Our target is a DUF1493 family protein from Pseudomonas. Its site combines helices, rich in acidic side chains, with neighbouring loops.

Here is the target: MILASSLPDTELMKQLIELLDDEIGLPEHKSVGLHTAINLDLGCDGKDASELMEALEERFILDLVDFDPYRYFEPEGFDVFAKRRTKVRSRKVALTIGMLYQAIRQKHWNTAELERLVEKRV

And here is our starting binder, a nanobody: QVQLQESGGGLVQPGGSLRLSCAASGDTIGNYINGWYRQAPGHQRELVAVKTVGNTEFYTESVKGRFTISRDNARKMVYLQMNSLKPEDTAVYYCNAAPRLRSRYDTNRDEYWGQGTQVTVSS

Structure prediction before any mutation:
């Protein structure tokens, strides 16, 4: 039995893209890249976002202790943390495919580190 | 089991176009993630494009806007349309088919690779 997280980097990317397509349900012909934001560009939010993060954690054994879903998604899909629906005023930060890929490679989420990668030109 | 055979490579001038074809035999390719990879001499093989089971496309940044992956499940064909070719696109191009992972312990690694087709972009 071999863990999915031991796959080569090029295989991890393919499996990540397939999982994103399966969970987000984009039936139209869509083109994505490392800078594509799943929340802001692809509209992933709510329950779909909650299910996506669970799938990522399960599939790739991703440590999400530092992950704050309210930074990226509307609270509705994360009911345990969204008990009250007060005015939501903050802009959501872009959650890119590149951030997800890097988190999977390092096996843990680190918000400051991953968001710095989005700010760099690569 | 799936066997893959690439064709359509060749010598082309900068700015030209090529269409790579990948013929699959055996199982249907509609249940596989398809990819195109390339490897230049002295470099590691790199991912160029992905076509998911659900038809979502991913492109590496250096080819985005110039290359298009497509798939014809009925004919068991995968294609890579390559436009505005540059000398740095020179490489052996490989097509790939891989199954979707189902869980953290699903390690089915029956990836299938073609033998590659040479693309040379030179004046």

Numbering runs sequentially along each chain, rather than by an antibody scheme. Every structure and binding change here comes from a computational prediction, and none is measured.

At the start, the binder's CDR2 pairs its backbone with target K30 and V32, while binder F58 rests against target M13, I17 and L34. CDR3 reaches target Q15, E18, D22 and R59. Replacements are always in the binder, and each variant is built on and compared with the best design so far.

With T56→P + F58→P, this binder is predicted to grip the target far worse. In CDR2, T56 was hydrogen-bonded to target D21 and F58 covered a hydrophobic patch; now no reliable pose emerges. Proline restricts the backbone and lacks an amide hydrogen, so it may distort this paired strand.

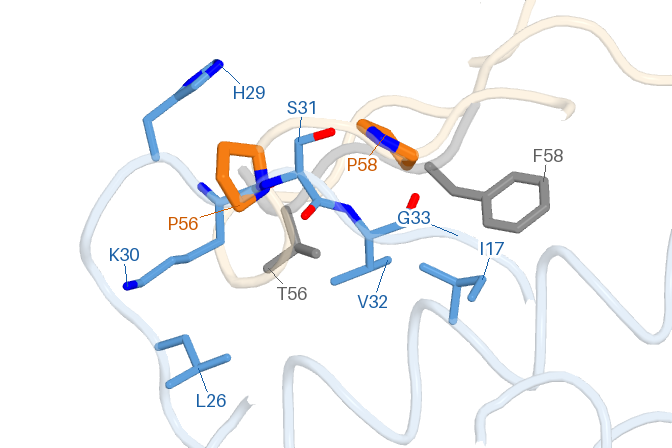
T56→P + F58→P laid onto the earlier pose near target I17, K30 and V32, with old side chains gray, new ones orange and target residues blue. These views use one predicted model apiece and draw its polar contacts as dashes; the description keeps to bonds found in a majority of the models.

For the R109→Y + E111→K variant, the predicted affinity declines steeply. In CDR3, R109 lay against target L7, and E111 formed a salt bridge with target K14. The variant cannot be placed with confidence. A lysine facing that lysine could be repelled, though the tyrosine may also contribute.

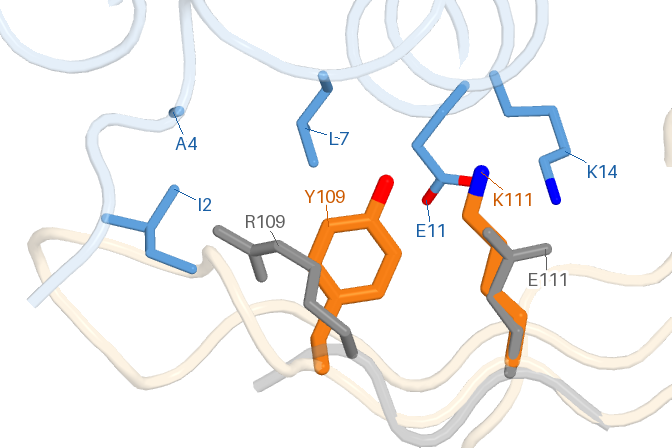
R109→Y + E111→K on the earlier pose, near target L7, E11 and K14.

Introduced into the binder, T52→I + F58→Y + L101→F gives a computed affinity that is badly compromised, with no dependable pose. In CDR2, isoleucine removes the hydroxyl that T52 offered target D21, and tyrosine adds one at the hydrophobic patch. In CDR3, phenylalanine brings bulk where L101 met target Q15. Any of these could be responsible.

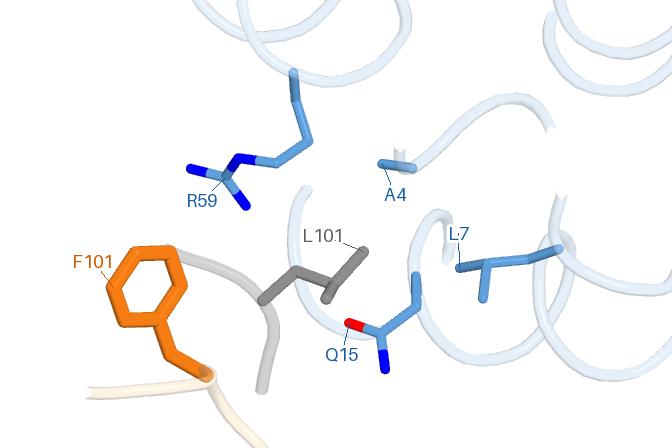
L101→F on the earlier pose, near target L7, Q15 and R59.

The I33→V + F58→M + Y105→G variant's modelled binding falls far short of the best design so far. Previously, I33 in CDR1 touched target E18, F58 covered target M13 and I17, and Y105 in CDR3 touched target M1. All three side chains shrink, so lost packing may explain why no convincing complex forms.

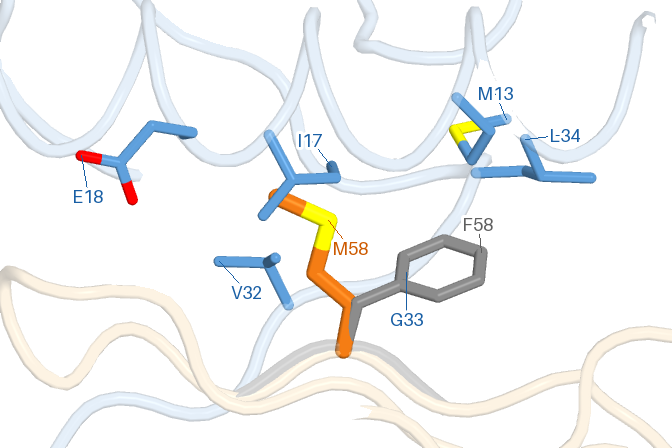
F58→M on the earlier pose, near target M13, I17 and L34.

A CDR2 pair, V53→Y + E57→Q, strengthens predicted binding to the target. Y53 gives up valine's contacts with target E18, while Q57 keeps the backbone pairing with target K30 and V32. Elsewhere, CDR3 gains contacts with target Q15, E18 and R59. Removing a negative charge may suit this acidic site, but the local contacts offer no clear explanation. We carry both replacements forward.

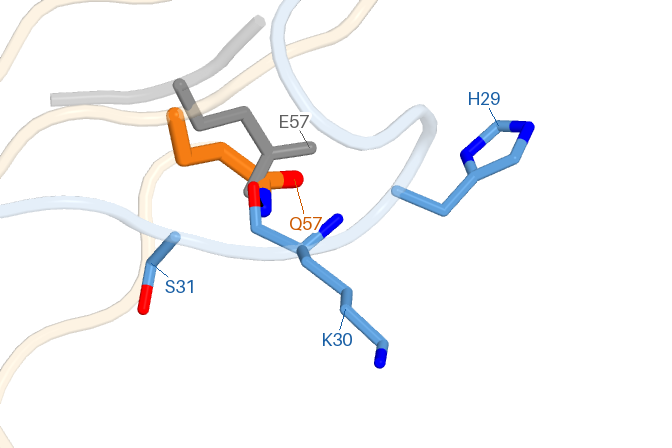
E57→Q beside target H29, K30 and S31.

If I33→L + T56→L + R100→K is introduced, the predicted verdict for binding is improvement. T56 had come to sit by target L26 and P27; leucine now reaches across target I17, L20, D21, L26 and K30. L33 only brushes target K14 and E18, where isoleucine packed, and K100 preserves the salt bridge to target D22. The leucine's broader packing at 56 is a plausible cause, though it is not isolated. We keep all three.

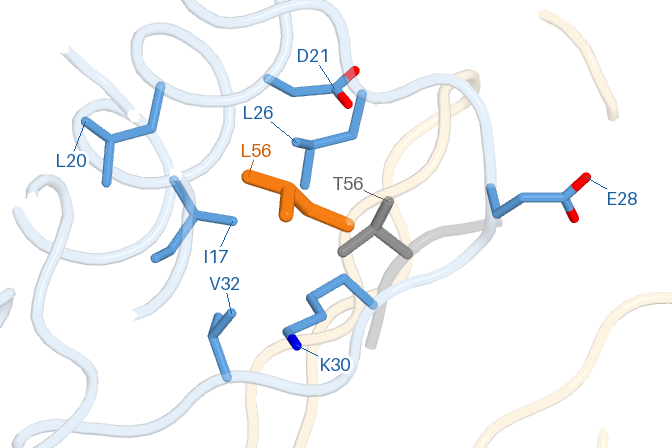
T56→L among target I17, L20, D21 and L26.

With N55→G + Y105→R + E111→Q, this binder is expected to grip the target better. G55, in CDR2, trades asparagine's wider contacts for a backbone hydrogen bond to target H29. R105 forms a salt bridge with target E58, which tyrosine merely grazed. E111 attracted target K14 but sat near the like charge of target E11; neutral glutamine hydrogen-bonds to both. Better charge matching may be at work, and all three replacements join the best design so far.

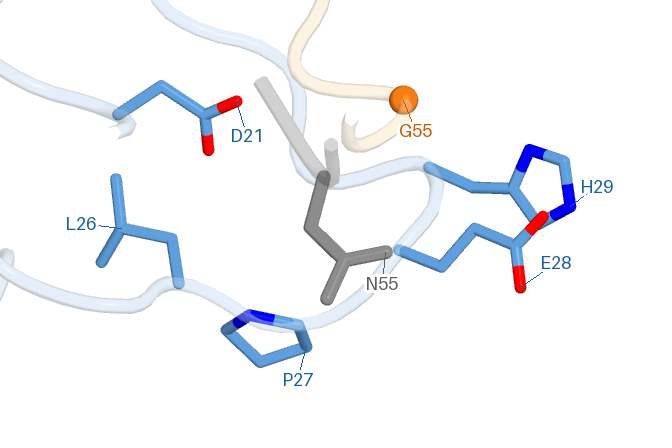
N55→G near target D21, L26, E28 and H29.

For the N31→D + Q57→I + S103→G variant, the computed affinity holds steady. Position 31, in CDR1, has no lasting target contact either way. I57 loses a side-chain hydrogen bond to target H29 but retains the backbone pairing, and G103, in CDR3, still bonds to target R59 through its backbone. That reliance on backbone may explain the tolerance. We adopt none of them.

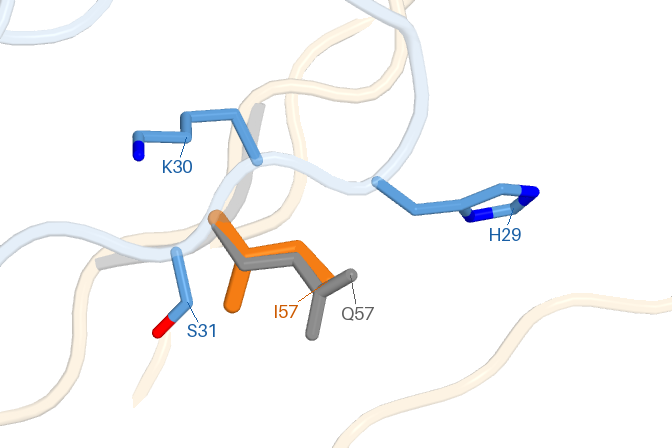
Q57→I beside target H29, K30 and S31.

Introduced into CDR2, L56→F + Q57→Y gives a predicted affinity that is severely compromised. F56 occupies much the same patch as leucine, adding target L20 and dropping target K30, and Y57 keeps the backbone pairing. However, binder K51 and G55 lose their hydrogen bonds to target H29. Perhaps the larger rings disturb the neighbouring fit.

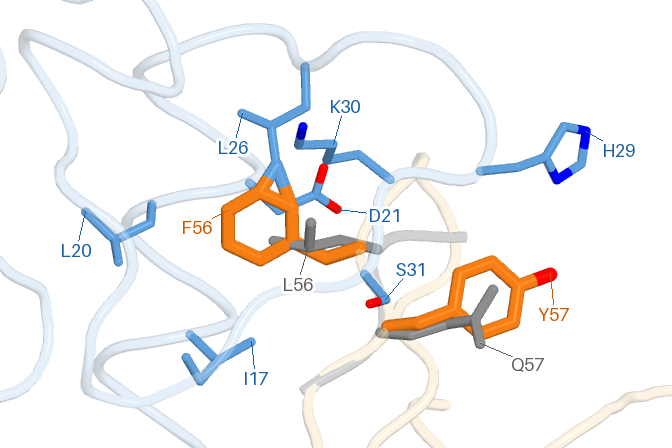
L56→F + Q57→Y near target I17, L20, L26 and H29.

The T52→Q + Y59→L + R105→H variant's modelled binding greatly underperforms the best design so far, and its pose is unresolved. T52 had bonded to target D21, Y59 to the backbone of target V32, and R105 to target E58. Glutamine may be too long for threonine's place, and mostly neutral histidine is a poor partner for an acid.

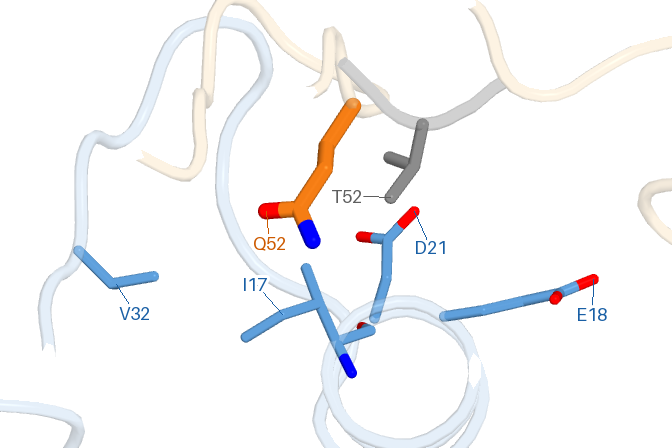
T52→Q on the earlier pose, near target I17, E18 and D21.

A set spanning CDR2 and CDR3, G54→R + Q57→S + T107→H, leaves predicted binding about as it is. H107 adds hydrogen bonds to the backbone of target I2 and R59. Meanwhile, R54 leans on target D21 where glycine hydrogen-bonded, S57 retains only the backbone pairing, and binder T52 and L56 leave target I17. Gains and losses may cancel, and we leave the set behind.

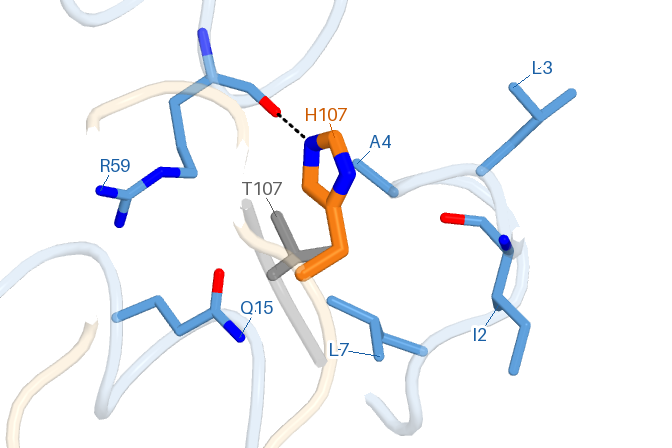
T107→H near target I2, A4, Q15 and R59.

If R104→N + T107→R + R109→K is introduced into CDR3, the computed verdict for binding is heavy impairment. By now R104 forms salt bridges with target E23 and E58, and R109 with target E11 and E18. N104 stays in contact but has no charge, and K109 finds no stable partner. R107 keeps its backbone bond to target Q15 and reaches target R59 and I61, apparently too little to offset the missing salt bridges.

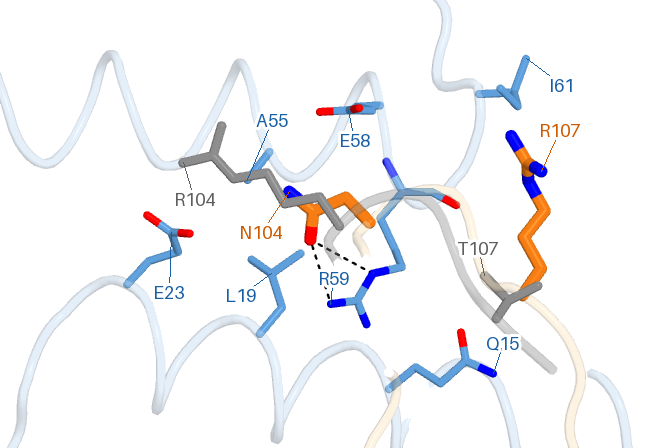
R104→N + T107→R near target Q15, E23, E58 and R59.

With Q57→G + L101→N + R109→K, this binder is predicted to grip the target far worse. There is no trustworthy pose, so we reason from the old contacts. Glycine may loosen the strand paired with target K30 and V32, asparagine may pack less well than leucine against target Q15 and E18, and lysine may fail to span target E11 and E18.

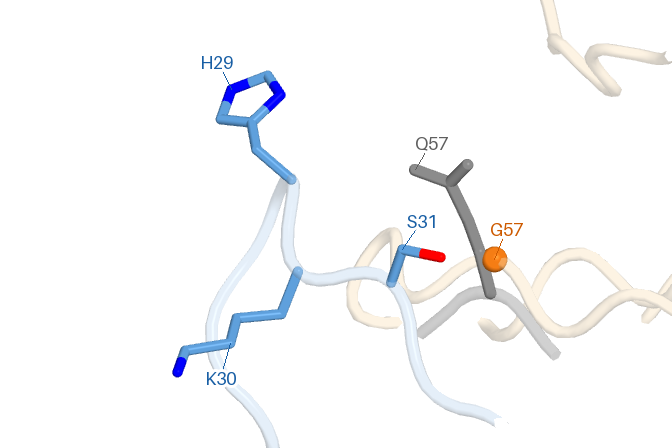
Q57→G beside target H29, K30 and S31.

For the Q57→I + S103→G variant, the expected affinity holds steady. Like glutamine, I57 lies against target H29 and S31 and pairs with target K30 and V32. G103 preserves serine's backbone bond to target R59. We saw the same outcome with N31→D included, so that replacement appears to matter little. The best design so far stands.

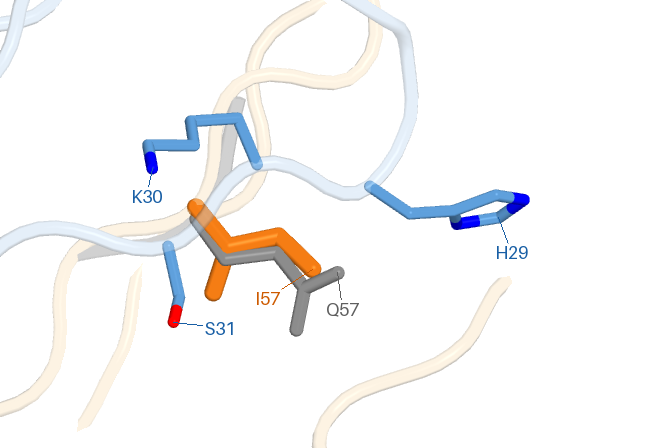
Q57→I with target H29, K30 and S31.

Introduced into the binder, V50→I + L56→R + R104→K gives a modelled affinity that is sharply reduced, and the pose moves. I50, in CDR2, extends its packing from target K14 to M13 and I17. But R56 abandons target I17 and V32, and K104 loses the salt bridges to target E23 and E58. A charged group seems ill suited to leucine's patch, and lysine may lack the reach of arginine's broad tip.

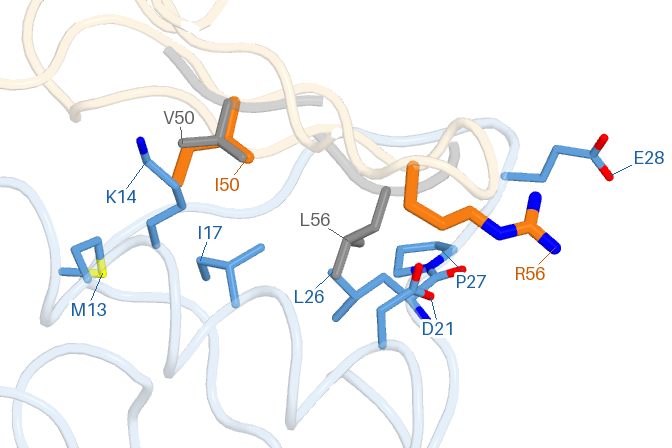
V50→I + L56→R near target M13, K14, I17, D21 and L26.

The G55→S + K100→R + L101→Q variant's predicted binding trails the best design so far by a wide margin, with no credible pose. G55 had bonded to target H29, K100 to target D22, and L101 rested on target Q15 and E18. Arginine at 100 already reached target D22 in earlier designs, so suspicion falls more on losing glycine's flexibility or leucine's nonpolar surface.

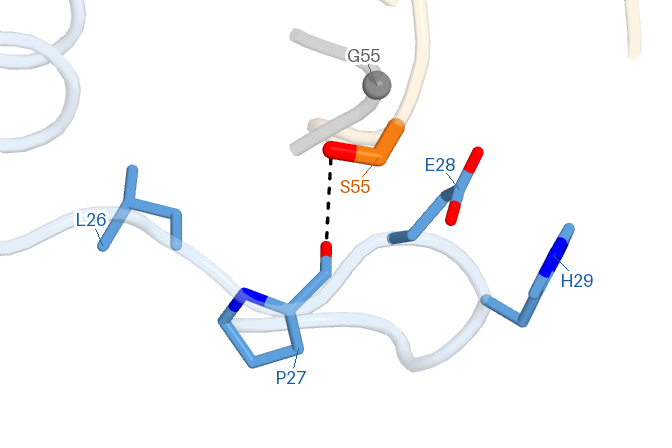
G55→S near target L26, P27, E28 and H29.

A chemically conservative pair, F58→Y + R109→K, greatly weakens computed binding. The binder settles differently: Y58 leaves the patch around target M13 and I17, K109 holds neither target E11 nor E18, and binder Y59 loses its backbone bond to target V32. Burying a hydroxyl may be costly here, but both replacements have appeared in other poor variants, and we cannot separate them.

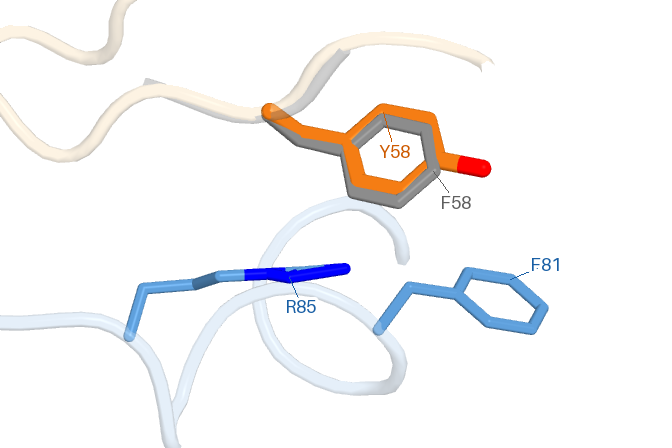
F58→Y near target F81 and R85, with the old binder laid onto the new pose.

If N34→L + Q57→I + S103→G is introduced, the predicted verdict for binding is essentially no change. Position 34, in CDR1, makes no persistent contact before or after, and I57 and G103 keep their backbone bonds. Binder V50 gains target I17 and binder Y53 bonds to target E18, yet adding N34→L to the other two brings no evident benefit. We do not keep this set.

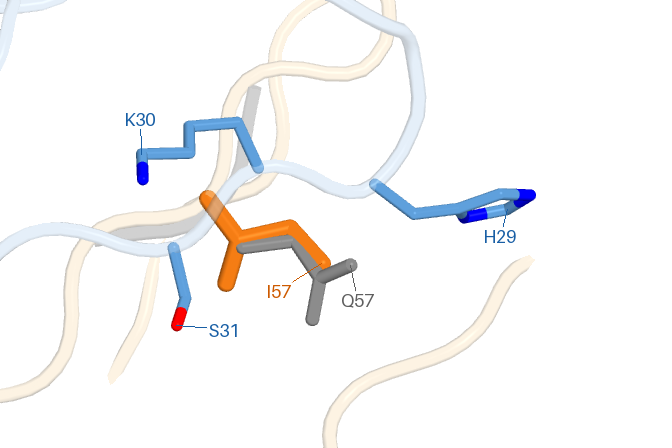
Q57→I next to target H29, K30 and S31.

The best design overall therefore carries I33→L + V53→Y + N55→G + T56→L + E57→Q + R100→K + Y105→R + E111→Q. It is predicted to bind far better than the start, with a confidently modelled interface.

Here is its sequence: QVQLQESGGGLVQPGGSLRLSCAASGDTIGNYLNGWYRQAPGHQRELVAVKTYGGLQFYTESVKGRFTISRDNARKMVYLQMNSLKPEDTAVYYCNAAPKLRSRRDTNRDQYWGQGTQVTVSS

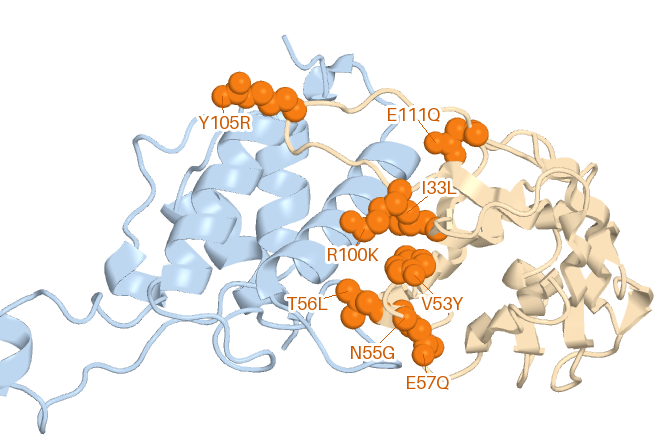
The whole final complex, with the target pale blue, the binder pale orange and side chains that differ from the start as orange spheres.

So what does this target want? Because replacements come in groups, the preferences at single positions are inferences. In CDR2, the predictions favor a strand whose backbone pairs with target K30 and V32, with leucine at 56 and phenylalanine at 58 covering the hydrophobic surface around target I17. They favor threonine at 52, bonding to target D21, and glycine at 55, beside target H29. Binder position 57 works largely through its backbone and accepts glutamine, isoleucine or serine.

In CDR3, they favor positive charges facing the target's acids: lysine at 100 for target D22, arginines at 104 and 105 around target E58, and arginine at 109 for target E11 and E18. Leucine at 101 supplies packing, and neutral glutamine at 111 suits the opposite charges of target E11 and K14.

The predictions argue against prolines in the CDR2 strand, an aromatic or charged residue at 56, and replacing binder T52, F58 or L101. They also discourage trading the arginines at 104 and 109 for lysine, which keeps the charge but, wherever a pose is resolved, loses the salt bridges.